# An antibody Fv against a putative Se/S carrier protein-like domain

The antibody covered a patch of the target made up of one helix face, the loop leading into it, and the neighbouring strands. The helix presented aromatic, aliphatic and charged side chains, while the strands offered a largely hydrophobic surface. The target was a putative Se/S carrier protein-like domain-containing protein from Clostridiaceae, and this sequence may be a single domain of it.

Target: MKGYYIITFINTYEAMKAEKEIINNNINAIVMPTPTYITKSCGISLKIEVDDYEKLSKLIDEKSFSFKNIYLKEEEGFSVIV

Starting design: VH: QVQLQQSGPRLVRPSQTLSLTCAISGDSITRRFIVWSWIRQSPSRGLEWLGRTFYANQWYNDYAVSVKSRITVNPDTSRNQFTLQLNSVTPEDTALYYCARVGLINDSPVIDYWGQGTLVTVSS VL: QSALTQPASVSGSPGQSITISCTGTSSDVGKLYSVSWYQQHPDKAPKVLLYDVSRRPSGVSSRFSGSKSGNTASLTISGLQAEDQADYHCSSLGGEEAGVFGGGTKLTVL

In silico complex, binder last:
Amino acid sequence: MKGYYIITFINTYEAMKAEKEIINNNINAIVMPTPTYITKSCGISLKIEVDDYEKLSKLIDEKSFSFKNIYLKEEEGFSVIV
Amino acid sequence: QVQLQQSGPRLVRPSQTLSLTCAISGDSITRRFIVWSWIRQSPSRGLEWLGRTFYANQWYNDYAVSVKSRITVNPDTSRNQFTLQLNSVTPEDTALYYCARVGLINDSPVIDYWGQGTLVTVSS
Amino acid sequence: QSALTQPASVSGSPGQSITISCTGTSSDVGKLYSVSWYQQHPDKAPKVLLYDVSRRPSGVSSRFSGSKSGNTASLTISGLQAEDQADYHCSSLGGEEAGVFGGGTKLTVL
Repeated sequence: MKGYYIITFINTYEAMKAEKEIINNNINAIVMPTPTYITKSCGISLKIEVDDYEKLSKLIDEKSFSFKNIYLKEEEGFSVIV
Repeated sequence: QVQLQQSGPRLVRPSQTLSLTCAISGDSITRRFIVWSWIRQSPSRGLEWLGRTFYANQWYNDYAVSVKSRITVNPDTSRNQFTLQLNSVTPEDTALYYCARVGLINDSPVIDYWGQGTLVTVSS
Repeated sequence: QSALTQPASVSGSPGQSITISCTGTSSDVGKLYSVSWYQQHPDKAPKVLLYDVSRRPSGVSSRFSGSKSGNTASLTISGLQAEDQADYHCSSLGGEEAGVFGGGTKLTVL
């Protein structure tokens, strides 16, 4: 099973701006509730397929959007990437 | 032009539920990422954010910690309105209640439309 | 206590400049992210005056300007006019919640 990335944000407005930027760069971003195993609070996160990581990594390096953390979710669990 | 029209009772007894409605015209409650909020104002506390609802790919809600155990904000897409329910009220909940819209202007969040306000008194 | 501190009142004469301060706490809860200012005349709902610290929405006079230094934001009204007599509220928008507000400042034009 392929994993996926979860991008978390400080607030809803930063998630909105990030989604717009990511989609404008031809990356499929899926809005989802932030998983409880990451935080106990409600919030919005973005799900990104691992196949798009090279494009996503470029945006991260260029600081094209603001985010709190990026996690990699795999079959056995999740880990912090950034 | 966006307008927010409030309605609901102005007098509520202690321990009962305060219930207000905000009807939206000139915009859709399902407009993606537009945030619909309830804010109250009292002499002792000033302006105080209570809660919000918004649509993205589903409905999301967030509530202020101070009222989180007692508050519900519900959208009603068929009537293009959203409601505030605040349970177990006390006289400390007496305030002028506003509904409001938060939109983005140049990618910055702004409370750009307010309802007319409803003064709710909690008294026996 | 409000998470943002404003003076309770300020006053000035027509033609003068006045400044209203808004100071957050040192904690992350009271940090100033995207500061907005709202003007509220008696018996009216607030209306946005400035957003994102210093930006003016369409229709707001250039007499209203804003700035931020450290954890203090400031609203400056130049060329004070009688119609500026109102309550002024600062807000930190863009934090976790939509409404961390100051306690409000009553401006009296003498």

All structures and outcomes here were computed predictions, and none was measured in a laboratory. Antibody residues are marked VH or VL and are numbered sequentially along each chain.

## 1. VH Phe33 to Tyr

Changing VH Phe33 to Tyr, in CDR-H1, was predicted to improve binding and gave a new running best. Phenylalanine had rested against target Met16 and Glu19, whereas tyrosine lay against Glu19 and Lys20, a charged setting that may have suited its hydroxyl. Elsewhere, VL Ala98 met target Tyr13, VH Asn57 lost its hydrogen bond to the target Val31 backbone, and VH Asp107 left target Lys17.

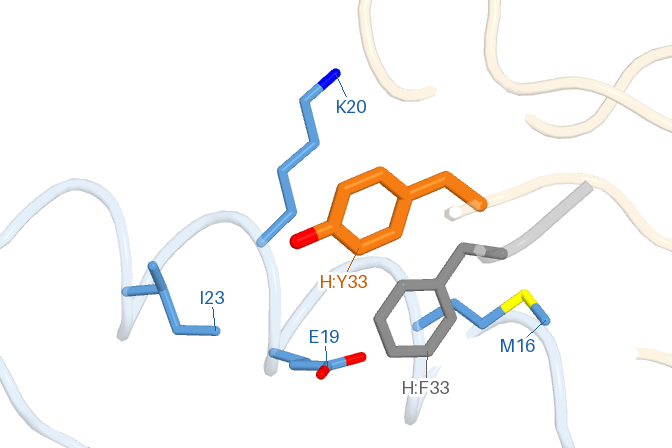
VH Phe33 (gray) to Tyr (orange), with the old binder laid onto the new pose and target Met16, Glu19, Lys20 and Ile23 in blue. Dashes in these pictures mark polar contacts in a single prediction; some don't hold up in repeat predictions, and the text doesn't count them.

## 2. VL Leu93 to Tyr

The design with VL Leu93 changed to Tyr, in CDR-L3, scored below the running best and was dropped. Leucine had only grazed target Asn11 and Tyr13, while tyrosine made a backbone hydrogen bond to Asn11 and leaned on Tyr13. However, VL Gly94 and Gly95 lost their backbone hydrogen bonds to target Asn11, and VL Glu96 moved from target Ile10 to Lys40. The larger ring probably rearranged the loop at a net cost.

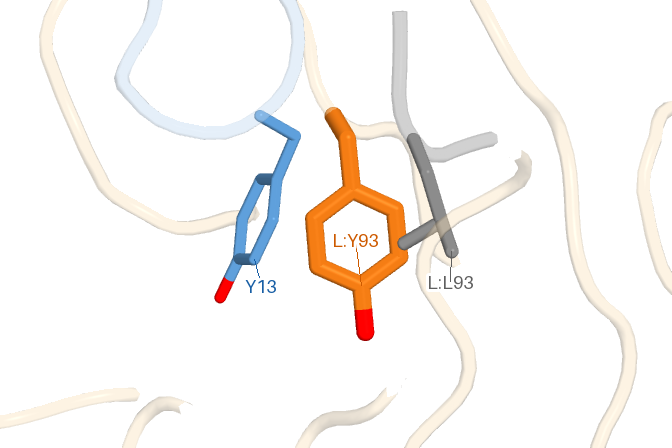
VL Leu93 to Tyr, with target Tyr13.

## 3. VH Tyr60 to Val and VH Pro109 to Glu

Changing VH Tyr60 to Val and VH Pro109 to Glu was predicted to impair binding severely. In CDR-H2, the tyrosine had covered target Val31, Pro33 and Ile44, and in CDR-H3 the proline had sat against target Tyr13. The variant could not be placed reliably, so its contacts were unknown. Reduced coverage of the strands or a charge beside the target's ring might each have contributed.

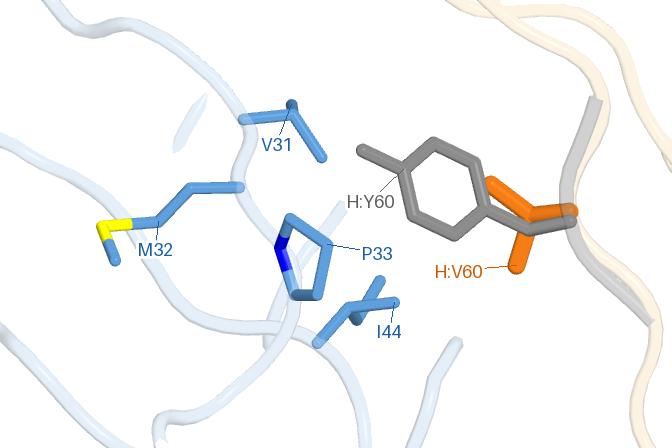
VH Tyr60 to Val, with the variant laid onto the earlier design's pose beside target Val31, Met32, Pro33 and Ile44.

## 4. VH Arg32 to Tyr

With VH Arg32 changed to Tyr, the modelled interaction got much weaker. This CDR-H1 arginine had formed a salt bridge with target Glu19, which a neutral tyrosine cannot reproduce. No trustworthy binding geometry emerged, suggesting that the charge pair helped position the antibody.

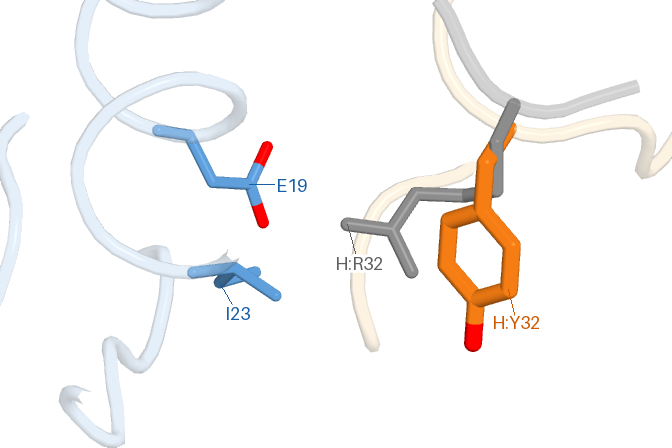
VH Arg32 to Tyr, with target Glu19 and Ile23.

## 5. VH Ser108 to Glu

The substitution of VH Ser108 to Glu was predicted to be helpful, and it joined VH Tyr33 in the running best. Serine, in CDR-H3, had made no lasting contact with the target, but glutamate formed a salt bridge with target Lys17. Its extra length and negative charge apparently put an idle position to use.

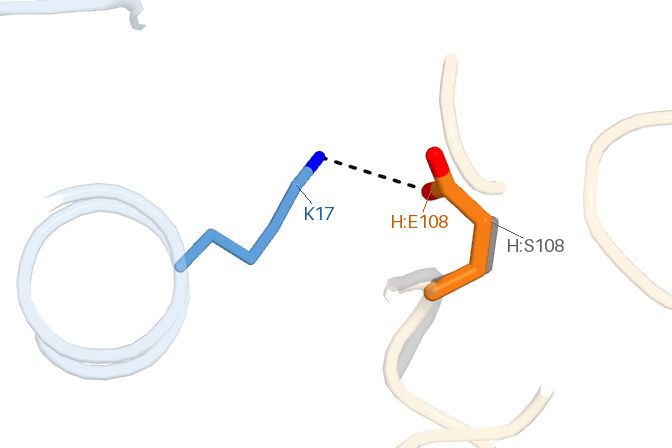
VH Ser108 to Glu, with target Lys17.

## 6. VL Tyr33 to Phe and VL Glu96 to Arg

Together, VL Tyr33 to Phe and VL Glu96 to Arg were expected to hurt binding greatly. The CDR-L1 tyrosine had had no consistent target contact, and the CDR-L3 glutamate had lain against target Ile10. The new complex was too uncertain to interpret. Reversing a charge near target lysines was a plausible cause, but the lost hydroxyl could not be ruled out.

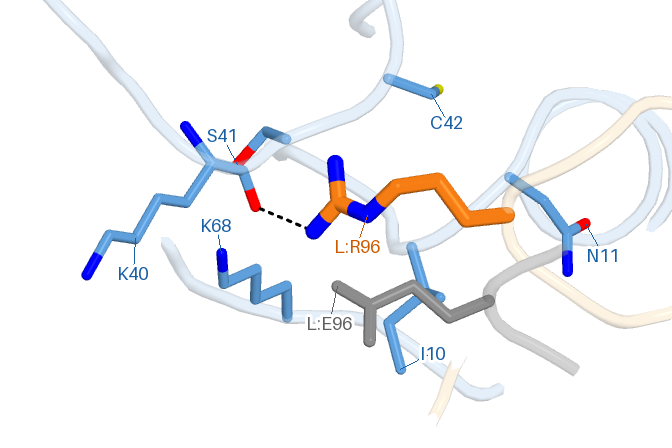
VL Glu96 to Arg, with target Ile10, Asn11, Lys40, Ser41, Cys42 and Lys68.

## 7. VH Tyr60 to Ser

Changing VH Tyr60 to Ser was predicted to be harmful. Tyrosine had hydrogen-bonded to the target Val31 backbone and spread across Val31, Met32, Pro33 and Ile44, whereas serine hardly reached Val31 and Ile44. New hydrogen bonds linked VH Gln58 to the target Val31 backbone and the VL Leu93 backbone to target Asn11. They seemingly did not repay the lost hydrophobic contact.

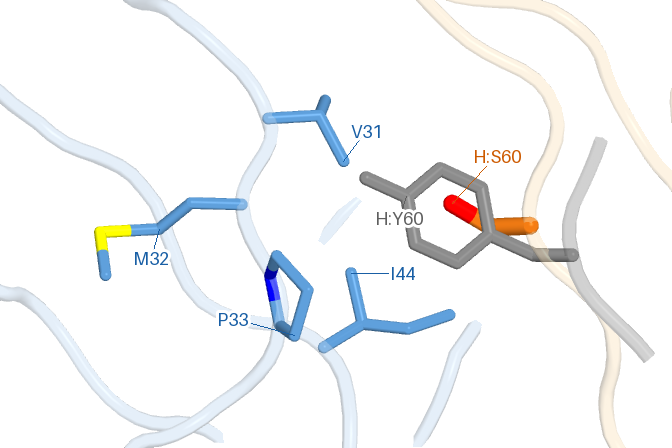
VH Tyr60 to Ser, with target Val31, Met32, Pro33 and Ile44.

## 8. VH Arg32 to His and VH Ser37 to Thr

The design combining VH Arg32 to His with VH Ser37 to Thr scored far below the running best. Histidine still touched target Glu19, but with a hydrogen bond in place of the salt bridge. Threonine lost serine's faint contact with target Tyr13, while VH Asp107 gained contact with target Lys20. Histidine is mostly uncharged, so the result fitted design 4, although the threonine may have shared the blame.

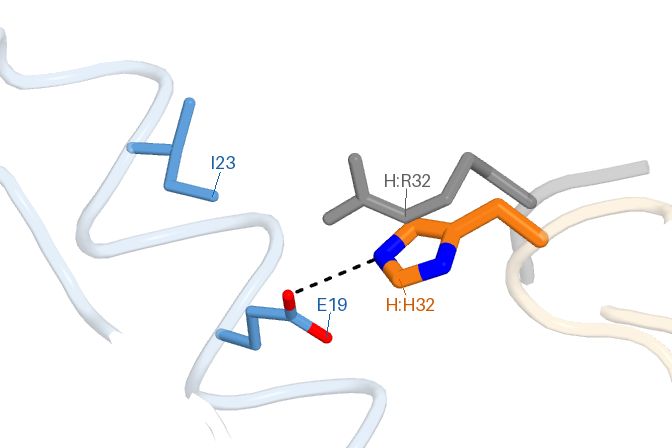
VH Arg32 to His, with target Glu19 and Ile23.

## 9. VH Tyr33 to Phe and VH Tyr60 to Leu

With VH Tyr33 changed back to Phe and VH Tyr60 changed to Leu, the modelled interaction got stronger. Both were carried forward alongside VH Glu108. Phenylalanine met target Met16, Glu19 and Lys20, as tyrosine had by this stage. Leucine kept the contacts with target Val31, Met32, Pro33 and Ile44 but gave up the hydrogen bond to the Val31 backbone, which VH Gln58 now supplied. The strands thus appeared not to need an aromatic partner here, though the gain belonged to the pair of substitutions.

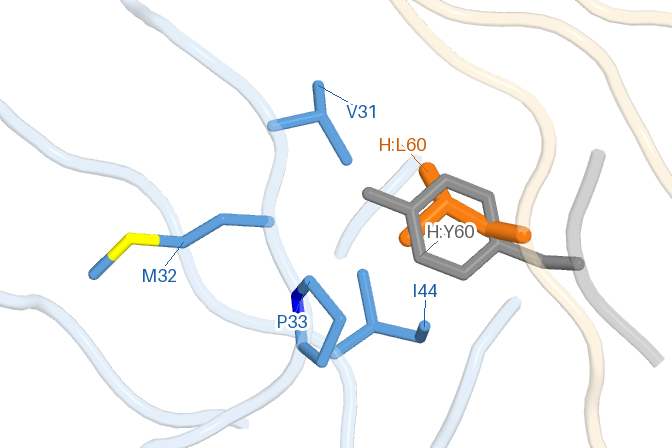
VH Tyr60 to Leu, with target Val31, Met32, Pro33 and Ile44.

## 10. VH Arg32 to Gln

Changing VH Arg32 to Gln was predicted to impair binding sharply. The arginine had again been paired with target Glu19, and without it no dependable arrangement of the complex was found. Glutamine is long and polar but neutral, which strengthened the inference that positive charge mattered here.

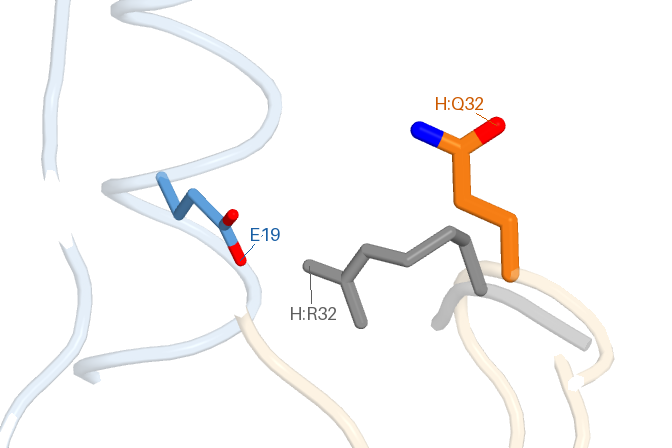
VH Arg32 to Gln, with the variant laid onto the earlier design's pose beside target Glu19.

## 11. VH Phe33 to Gly

The substitution of VH Phe33 to Gly was expected to hurt badly. The ring had spanned target Met16, Glu19 and Lys20, while glycine only brushed Met16. VH Leu104 also lost its contact with that methionine. Removing the side chain probably left a gap against the helix that either aromatic residue had filled.

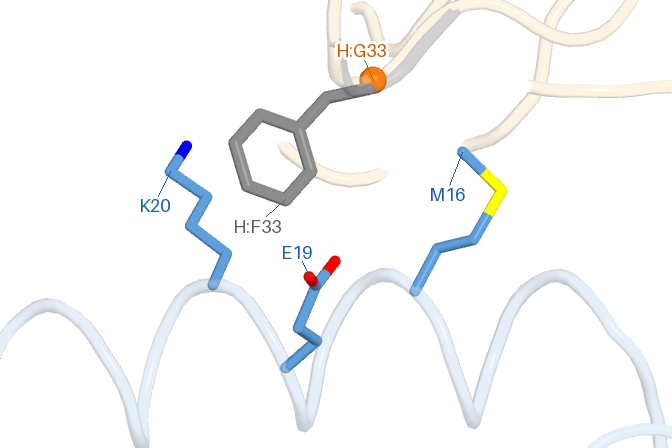
VH Phe33 to Gly, with target Met16, Glu19 and Lys20.

## 12. VH Asn61 to Ile

Changing VH Asn61 to Ile, in CDR-H2, was predicted to be harmless but no real gain, so it was not kept. Asparagine had skimmed target Ile44, and isoleucine made no persistent contact, although VH Phe54 now reached target Val31. The position seemed too peripheral for this exchange to matter.

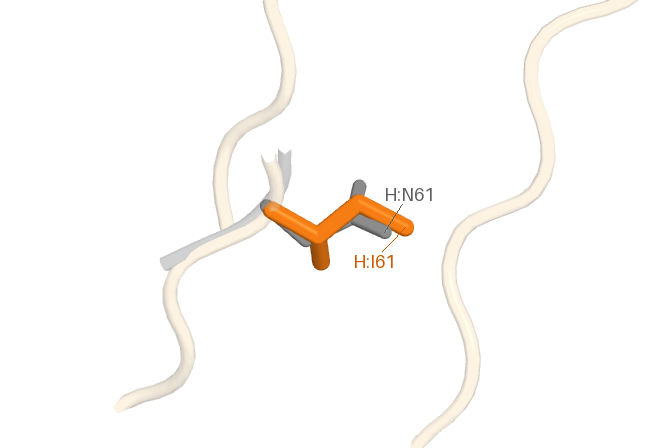
VH Asn61 to Ile, with no target residue near enough to be drawn.

## 13. VH Ile34 to Tyr and VH Val102 to Phe

The design carrying VH Ile34 to Tyr and VH Val102 to Phe scored far below the running best. VH position 34 remained at the fringe of target Met16, and VH position 102 stayed against target Tyr13, but VL Leu93 lost its contact with that tyrosine. Crowding by the larger rings was possible, though the contacts did not explain so large a drop.

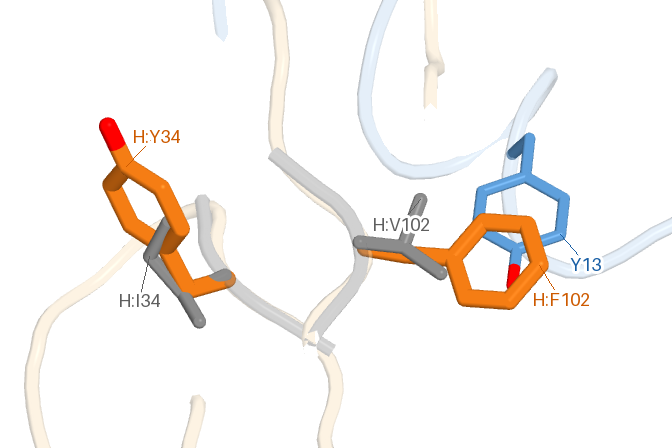
VH Val102 to Phe and VH Ile34 to Tyr, with target Tyr13.

## 14. VH Asn57 to Arg and VL Ala98 to Leu

Pairing VH Asn57 to Arg with VL Ala98 to Leu was predicted to be very harmful. In CDR-H2, asparagine's hydrogen bond to the target Val31 backbone gave way to one from arginine to target Asn28. In CDR-L3, alanine had fitted against target Asn11 and Tyr13, whereas leucine scarcely met Tyr13. Either replacement may have been too long for its site.

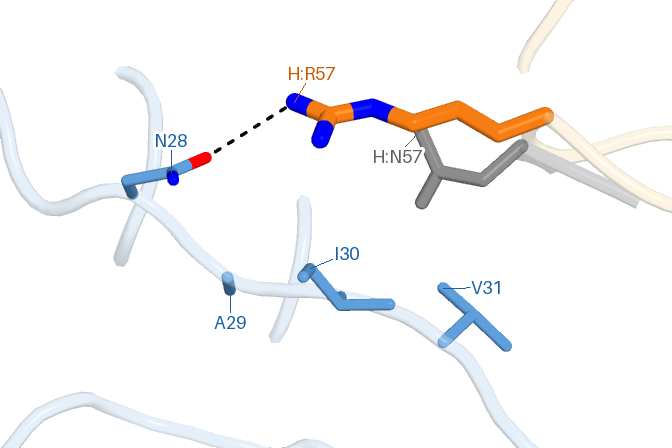
VH Asn57 to Arg, with target Asn28, Ala29, Ile30 and Val31.

## 15. VH Arg52 to Ile and VH Phe54 to Gly

When VH Arg52 was changed to Ile and VH Phe54 to Gly, both in CDR-H2, the modelled interaction got far weaker. Arginine had pressed against target Thr12 and Tyr13 and hydrogen-bonded to the latter, while isoleucine reached only Thr12. Glycine lost the ring's contacts with target Thr12 and Ile44. VL Ala98 also traded its contact with target Asn11 for a backbone hydrogen bond to Tyr13. Lost bulk was a likely cause, but the two effects could not be separated.

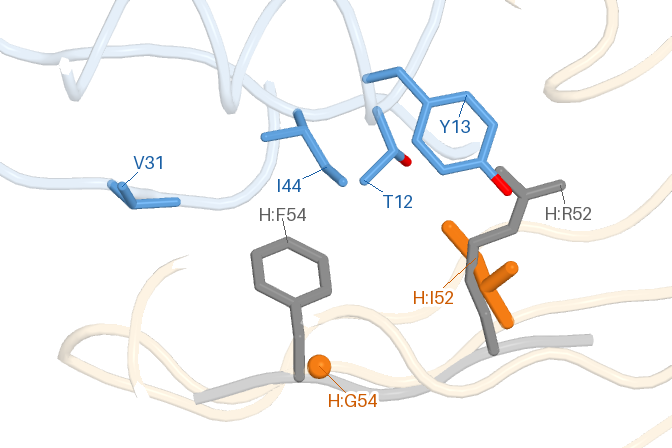
VH Arg52 to Ile and VH Phe54 to Gly, with target Thr12, Tyr13, Val31 and Ile44.

## The overall best and what the target wants

Design 9 was the overall best, differing from the start by VH Tyr60 to Leu and VH Ser108 to Glu. It was predicted to bind far better than the start, with moderate confidence in the modelled interface.

Final design: VH: QVQLQQSGPRLVRPSQTLSLTCAISGDSITRRFIVWSWIRQSPSRGLEWLGRTFYANQWLNDYAVSVKSRITVNPDTSRNQFTLQLNSVTPEDTALYYCARVGLINDEPVIDYWGQGTLVTVSS VL: QSALTQPASVSGSPGQSITISCTGTSSDVGKLYSVSWYQQHPDKAPKVLLYDVSRRPSGVSSRFSGSKSGNTASLTISGLQAEDQADYHCSSLGGEEAGVFGGGTKLTVL

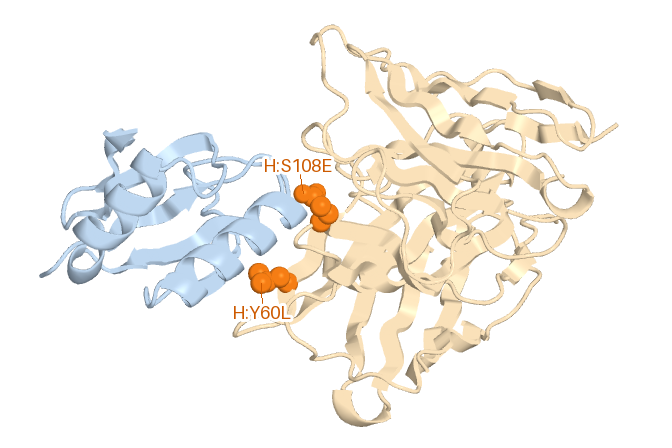
The whole final complex, with the target pale blue, the binder pale orange and the side chains that differ from the start as orange spheres.

Along the helix, the predictions favored complementary charges: arginine at VH 32 for target Glu19, and glutamate at VH 108. That glutamate paired with target Lys17 when introduced, although the final model instead showed VH Asp107 paired with target Lys20. They also favored an aromatic ring at VH 33 over target Met16, Glu19 and Lys20, and a sizeable hydrophobic side chain, such as leucine, at VH 60 over the strands.

Around target Asn11, Thr12 and Tyr13, they favored keeping VH Arg52, Phe54, Val102 and Pro109, along with VL Leu93 and Ala98, though most of that evidence came from paired substitutions. The changes they argued against were neutralizing VH 32, putting very small residues at VH 33 or 60, and adding bulk around target Tyr13.